Tuning a minibinder against a YbjN domain-containing protein

The surface in question belonged to a YbjN domain-containing protein from Alphaproteobacteria. It was a helical patch rich in aromatic side chains, bordered by loops carrying both acidic and basic residues. Across it lay a minibinder of 81 residues. All structures and outcomes here came from prediction rather than measurement.

The target sequence was: MDRQFRLHNDDLFEDADALDTVEAVLSADSRAYERLDEEVHFAAAMTYCDLHGVFVAREDAPSLALSLIFDLKAPRLRRGDITALLALLNEALWLGHFELSSDDNALSWRVVVPLIGRSGPEPAEVAAILAAGVEACERFYPAFNFLLWAGKTPEEAAQAALFETAGEA

The binder started as: SSDLTEEEAEDMAGEEASFLKRFAEENGGDPEARELLARAEKALATGESKAFLADKDNIKLIERVLRKEVRLLGEARRKKR

The predicted pose of the binder on its target:
Amino acid sequence: MDRQFRLHNDDLFEDADALDTVEAVLSADSRAYERLDEEVHFAAAMTYCDLHGVFVAREDAPSLALSLIFDLKAPRLRRGDITALLALLNEALWLGHFELSSDDNALSWRVVVPLIGRSGPEPAEVAAILAAGVEACERFYPAFNFLLWAGKTPEEAAQAALFETAGEA
Amino acid sequence: SSDLTEEEAEDMAGEEASFLKRFAEENGGDPEARELLARAEKALATGESKAFLADKDNIKLIERVLRKEVRLLGEARRKKR
């Protein structure tokens, strides 16, 4: 049996859909979202730009992933500098990591939470993951701007963002 | 290498100039942020965003405004703790 028979199993709490919890958290935060199969899409506003958020659930390797995708494409010629910056910033993150898509040079923050041995994520856990991701994006987005538009090296850009507000990974 | 047409490069630079307007607006009491805002607005209106971002004096102004914004963000985050 797969997840299409959920109505038959609705009396088993261990079969709760992880994305149902995600939707409940987003609704409680008054966020519009769209569910497409095993993905829940939403928008998150930052001071400087909007983020496209995607929660993805997997059943075969039970997990919930969150990606927060910047409205910014890395220039192809700057990819090496950007990846060097990401390595420095990721050392400071307590949760998740920044990554650069090989397909379209989109910059994002991503985390994966394993759900093996659990019926699903807790609502507070989903909320904390989302808050941590938005906070990381808000805090460190200026580093990319220093690198790209203020003539800074990856080390200088990371320093400009990291040492104003001490954080630990 | 560059695969972009001149128009595509200008459109991408325009999106970046618009983003820098948002940075400048968050610190609108600062004279340098207001100057950056004015330069970004002019570049967008005249289709000269690529030149605006490449200009050495603009790069230095952008850095100074960014450092002020980062300081303000750090102060706000410390106050929430």

From the binder's first helix, E16, F19 and L20 gathered around target W149, and F23 met target Y48. From its fourth helix, L66 and V70 rested against target F146, while E63 formed a salt bridge with target K152. A script chose the substitutions, and each variant was compared with the parent sequence, meaning the best design up to that point.

Carrying F19H, I62V and G74R, the modelled complex appeared more stable than the starting one. Binder F19 had leaned on target Y141, N145 and W149; histidine kept W149 and reached the target's loop residues D71 and L72. Valine, like isoleucine, touched W149. Where glycine had offered little, R74 hydrogen-bonded to the target backbone at L162 and E164. The credit could not be divided, and all three were carried forward.

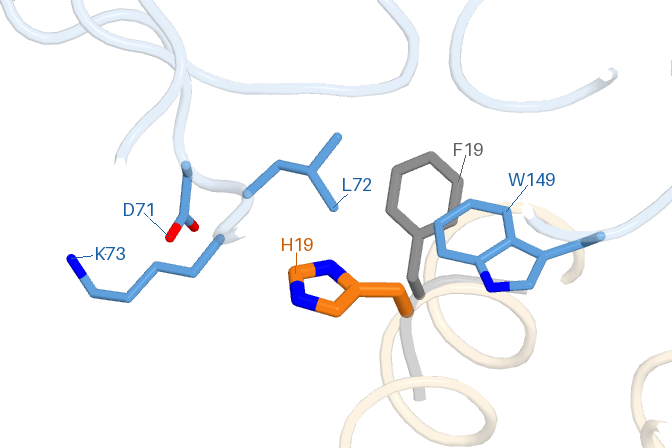
F19H near target D71, L72 and W149, with the old binder laid onto the new pose, the old side chain gray, the new one orange and target residues blue. Only one of the repeated predictions is pictured each time, with dashes for its possible hydrogen bonds; the text follows the consensus of the predictions, so the two can differ.

Introducing E16K and E69K was predicted to lower binding sharply. Binder E16 had hydrogen-bonded to target W149, and E69 to target Y48. Lysine cannot accept hydrogen bonds as glutamate does, which may be why the variant could not be placed reliably on the target. Either charge reversal could have been responsible, and both were dropped.

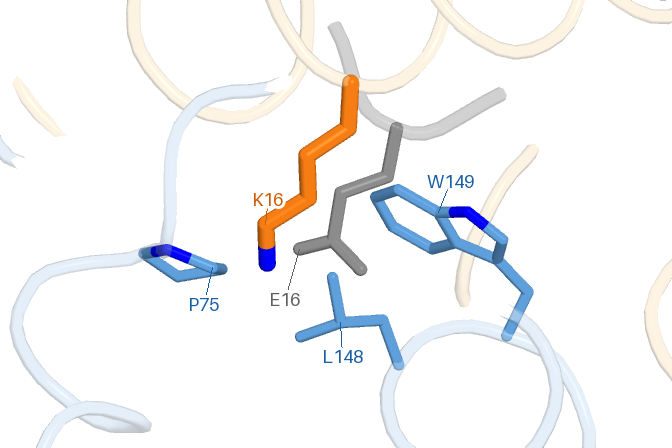
E16K beside target P75, L148 and W149.

For E63H, the computed verdict was a large setback. The glutamate, on the fourth helix, had paired with target K152, and with histidine no trustworthy pose emerged. A mostly neutral ring was probably a poor replacement for a negative charge facing lysine. The parent sequence stood.

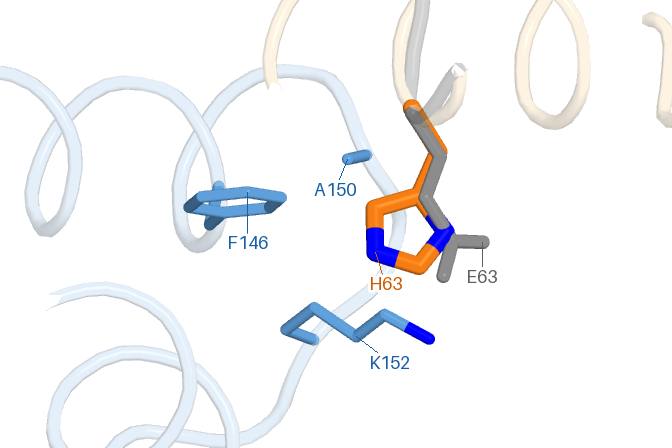
E63H laid onto the earlier design's pose, with target F146, A150 and K152.

Given E26R, the model expected improved binding. Glutamate at this first-helix position had simply rested against target Y48. Arginine kept that contact, reached target C49 and formed a salt bridge with target D50, taking over from binder R22. Binder N27 also settled against Y48. A positive charge seemed to suit the neighbourhood of D50 better than a negative one, and R26 joined the parent sequence.

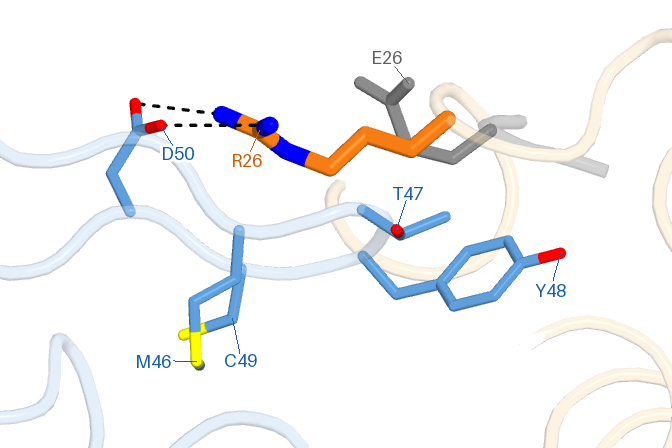
E26R alongside the target stretch from M46 to D50.

With R67A, the predicted complex looked less stable than that of the parent sequence. The fourth-helix arginine had sat close to the like charge of target K152, but it had also covered target F146, which alanine only grazed. Binder F23 and N27 lost their contacts with target Y141 and Y48, respectively. The packing apparently outweighed any repulsion, so R67 stayed.

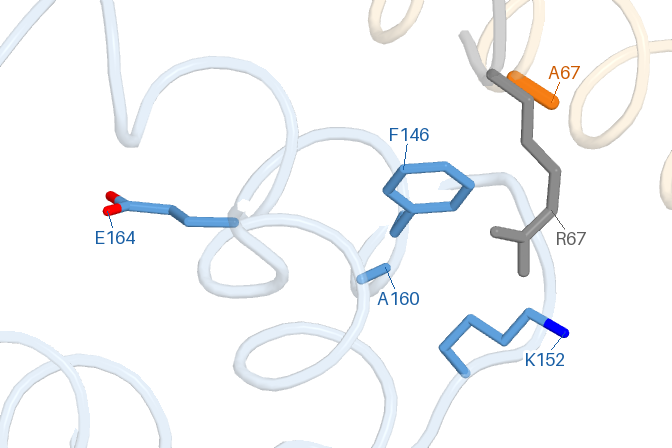
R67A among target F146, K152, A160 and E164.

Introducing E6P was predicted to leave binding essentially intact. Neither residue made lasting contact with the target, and proline is often tolerated at the beginning of a helix, where this one sat. It was not adopted.

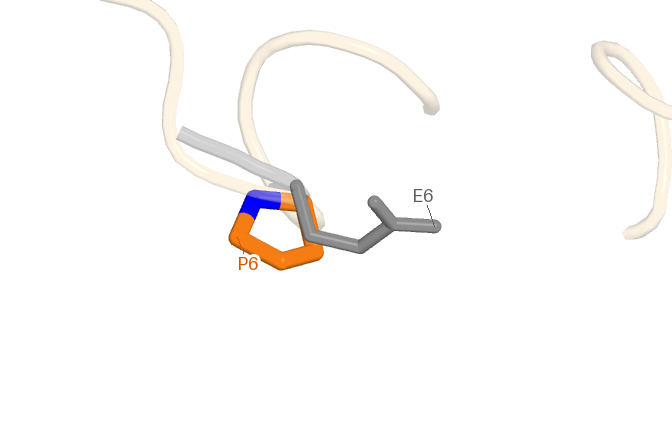
E6P, with no target residue near enough to be drawn.

L72R amounted to a neutral change in the predictions. Leucine on the fourth helix had only brushed target Y48, whereas arginine lay against it and made a hydrogen bond. Binder V62 also reached target A150. The added contacts did not explain the flat result, and leucine remained.

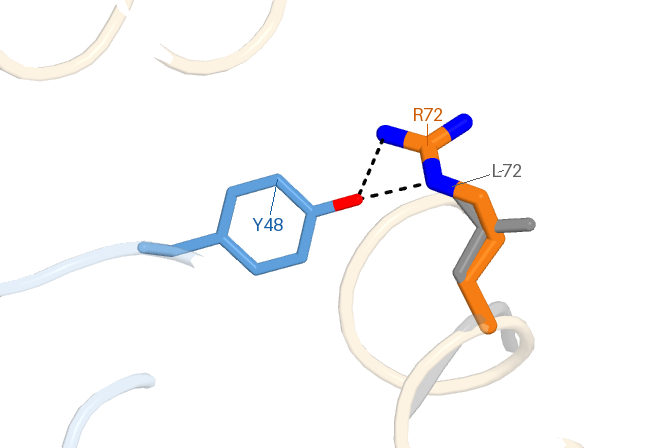
L72R next to target Y48.

Given R78K, the expected binding was about the same. Binder R78 had hydrogen-bonded to the backbone of target E164 in the starting design, but by now it had no steady partner, and lysine found none either. Binder L4 slipped away from target L77 at no evident cost. The parent sequence was unchanged.

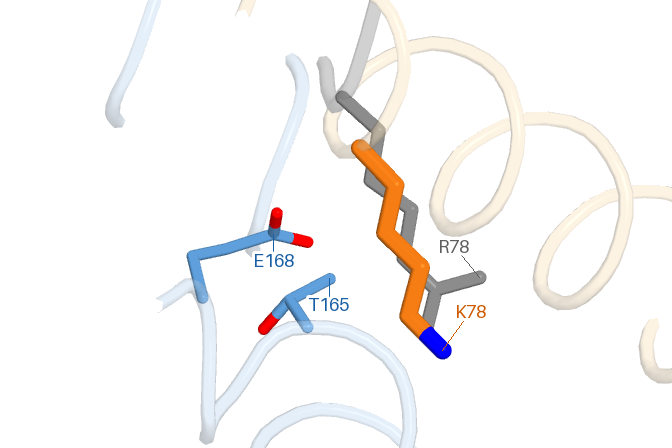
Binder substitution R78K near target T165 and E168.

Carrying E63F, the modelled complex appeared far less stable. Phenylalanine touched target F146, A150 and K152, but gave up the salt bridge to that lysine. Binder H19 also lost its hydrogen bonds to target D71 and Y141 and its contact with L72, although binder R77 gained a salt bridge to target E138. Taken with E63H, this suggested that position 63 needed its negative charge, and glutamate was retained.

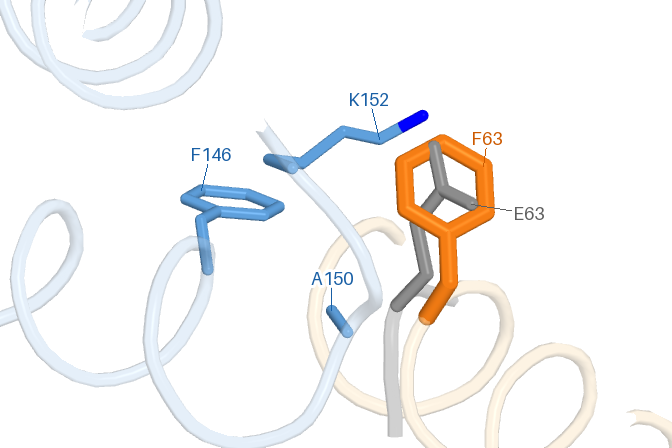
E63F facing target F146, A150 and K152.

Introducing H19F and R74T was expected to weaken binding greatly. In the parent sequence, H19 hydrogen-bonded to target Y141 and the backbone of target D71. Phenylalanine could do neither, and returned to target Y141, N145 and W149. Threonine rested on target E164, which arginine had only skimmed, and several contacts shifted elsewhere. The lost hydrogen bonds were a plausible cause, though the pair left that open. Neither substitution was kept.

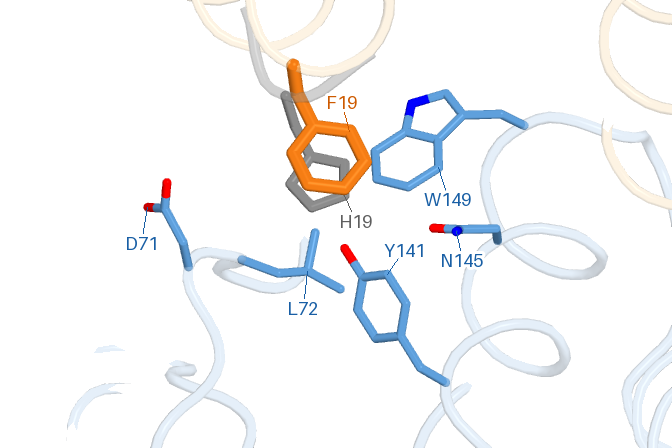
H19F, from the variant with R74T, among target D71, L72, Y141, N145 and W149.

For H19F with E69H, the prediction was a setback. This time phenylalanine stayed against target D71, L72, Y141 and W149, again without hydrogen bonds. At binder position 69, histidine kept target Y48 and exchanged Y141 for T47 and P142. Suspicion fell on H19F once more, but it was still not isolated, and the variant was set aside.

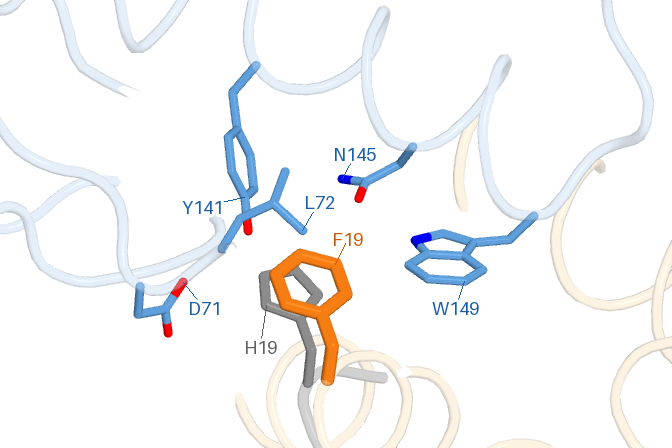
H19F, from the variant with E69H, with target D71, L72, Y141, N145 and W149.

Given R74Q, the model anticipated little change in binding. Arginine had been loosely associated with target E164 and T165, while glutamine lay against E164 and hydrogen-bonded to the backbone of target F163 and T165. Meanwhile binder L4 and M12 lost touch with target L77 and R76, perhaps offsetting that gain. The parent sequence kept R74.

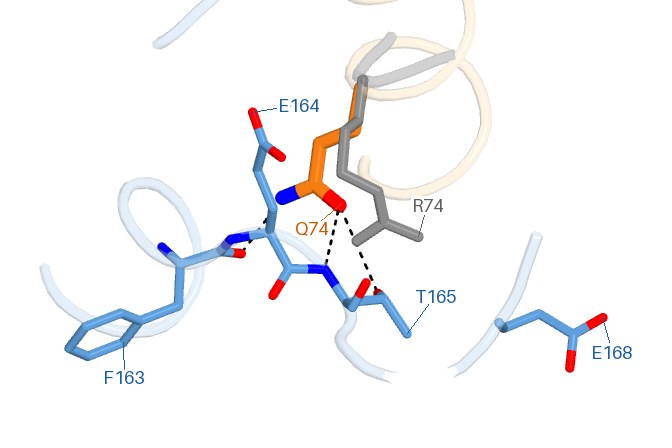
R74Q beside target F163, E164, T165 and E168.

With M12E, the computed complex looked more stable than that of the parent sequence. Methionine on the first helix had lain against the target's loop residues P75 and R76. Glutamate preserved both contacts, adding a salt bridge to R76 and a hydrogen bond to its backbone. Matching that basic loop probably supplied the benefit, even as binder F23 and N27 lost contacts. E12 was carried forward.

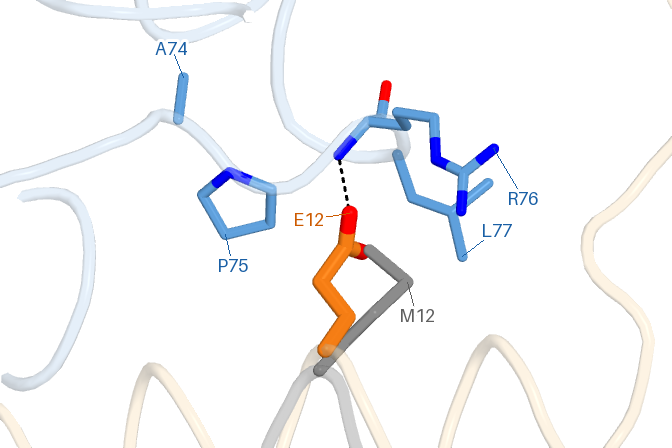
M12E alongside target A74, P75, R76 and L77.

Introducing E12R and L66R was predicted to reduce binding severely, and the variant had no dependable placement on the target. One substitution put a positive charge where glutamate had paired with target R76. The other put a charge where leucine had nestled against target N145 and F146. Either could plausibly have done the damage, and both were discarded.

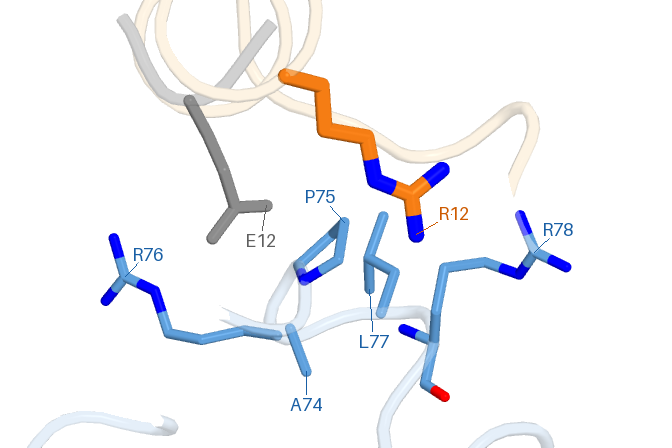
E12R laid onto the earlier design's pose, near the target stretch from A74 to R78.

R74K came out of the calculation as a neutral change. In this parent sequence, arginine touched target E164 and formed a salt bridge with target E168, whereas lysine hardly reached E164. Together with R74Q, that suggested arginine's particular contacts were dispensable here. With nothing gained, R74 remained.

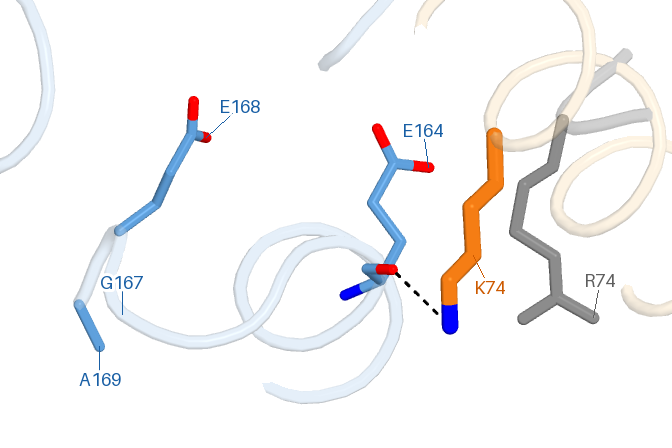
R74K near target E164, G167, E168 and A169.

Given E69M, the model expected stronger binding. Glutamate on the fourth helix had been touching only target Y48, while methionine spanned Y48, Y141 and P142. A flexible, nonpolar side chain presumably fitted those rings better than a carboxylate. Among other shifts, binder F23 and N27 regained their contacts, and R26 hydrogen-bonded to the backbone of target M46. M69 entered the parent sequence.

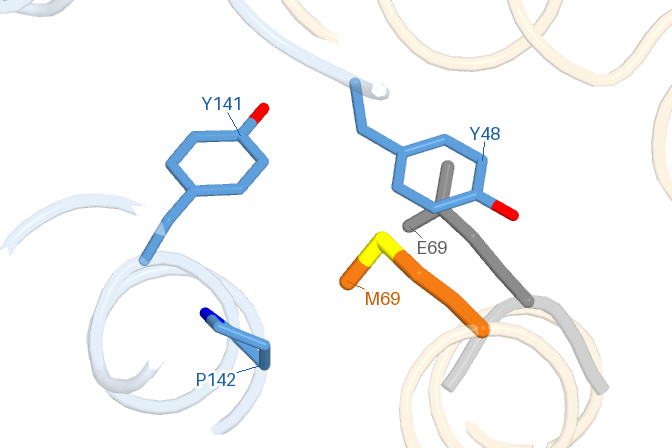
E69M with target Y48, Y141 and P142.

Carrying F23L and N27A, the predicted complex appeared more stable than that of the parent sequence. Both first-helix side chains became smaller. Leucine kept target Y141 but released Y48, and alanine touched Y48 as asparagine had. The contacts did not explain the gain, although both new residues generally favor helices. The two were carried forward together.

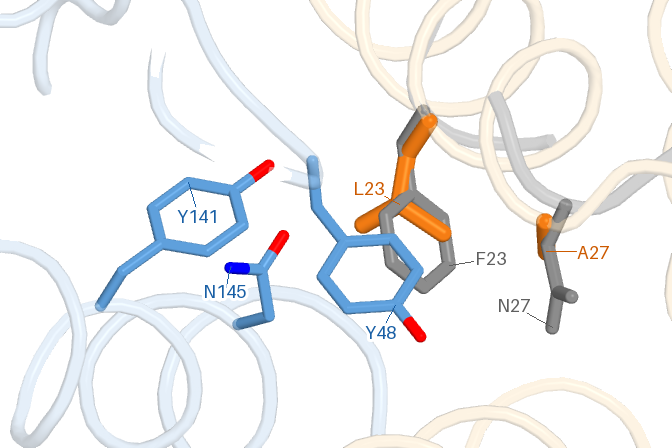
F23L and N27A beside target Y48, Y141 and N145.

Introducing H19F alone was predicted to lower binding. Phenylalanine had the same neighbours as histidine but lacked the hydrogen bonds to target Y141 and the D71 backbone, and binder M69 drew away from Y141. This isolated the substitution and supported the inference that the site preferred a ring able to hydrogen-bond. Histidine stayed.

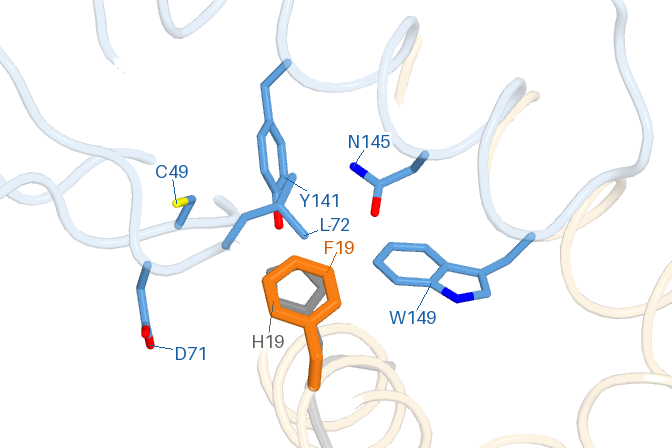
H19F among target D71, L72, Y141, N145 and W149.

The best design overall therefore combined M12E, F19H, F23L, E26R, N27A, I62V, E69M and G74R. Its interface was modelled with confidence, and its predicted binding was far better than that of the starting design.

Its sequence was: SSDLTEEEAEDEAGEEASHLKRLAERAGGDPEARELLARAEKALATGESKAFLADKDNIKLVERVLRKMVRLLREARRKKR

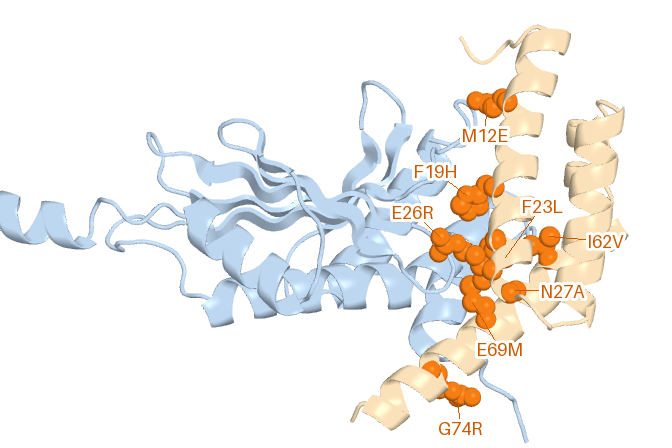
The whole final complex, with the target pale blue, the binder pale orange and the side chains that differ from the start as orange spheres.

So what did this target want? At the centre, the predictions favored nonpolar cover for its rings, with the clearest evidence for binder M69 against target Y48, Y141 and P142. Binder L66, V70 and the long side chain of R67 covered target F146, while L20, V62 and the hydrogen-bonding E16 surrounded target W149, though of these only R67 was tested alone. The smaller L23 and A27 were favored as a pair.

Around that centre, the predictions favored matched polar partners: binder H19 for target Y141 and the D71 backbone, glutamates at binder positions 12 and 63 for target R76 and K152, and arginine at binder position 26 for target D50. They disfavored replacing E63 with a ring, trimming R67 to alanine or putting phenylalanine at position 19, as well as paired positive charges at 16 and 69 or at 12 and 66. Single substitutions at binder positions 6, 72, 74 and 78 made little predicted difference, even when they added hydrogen bonds.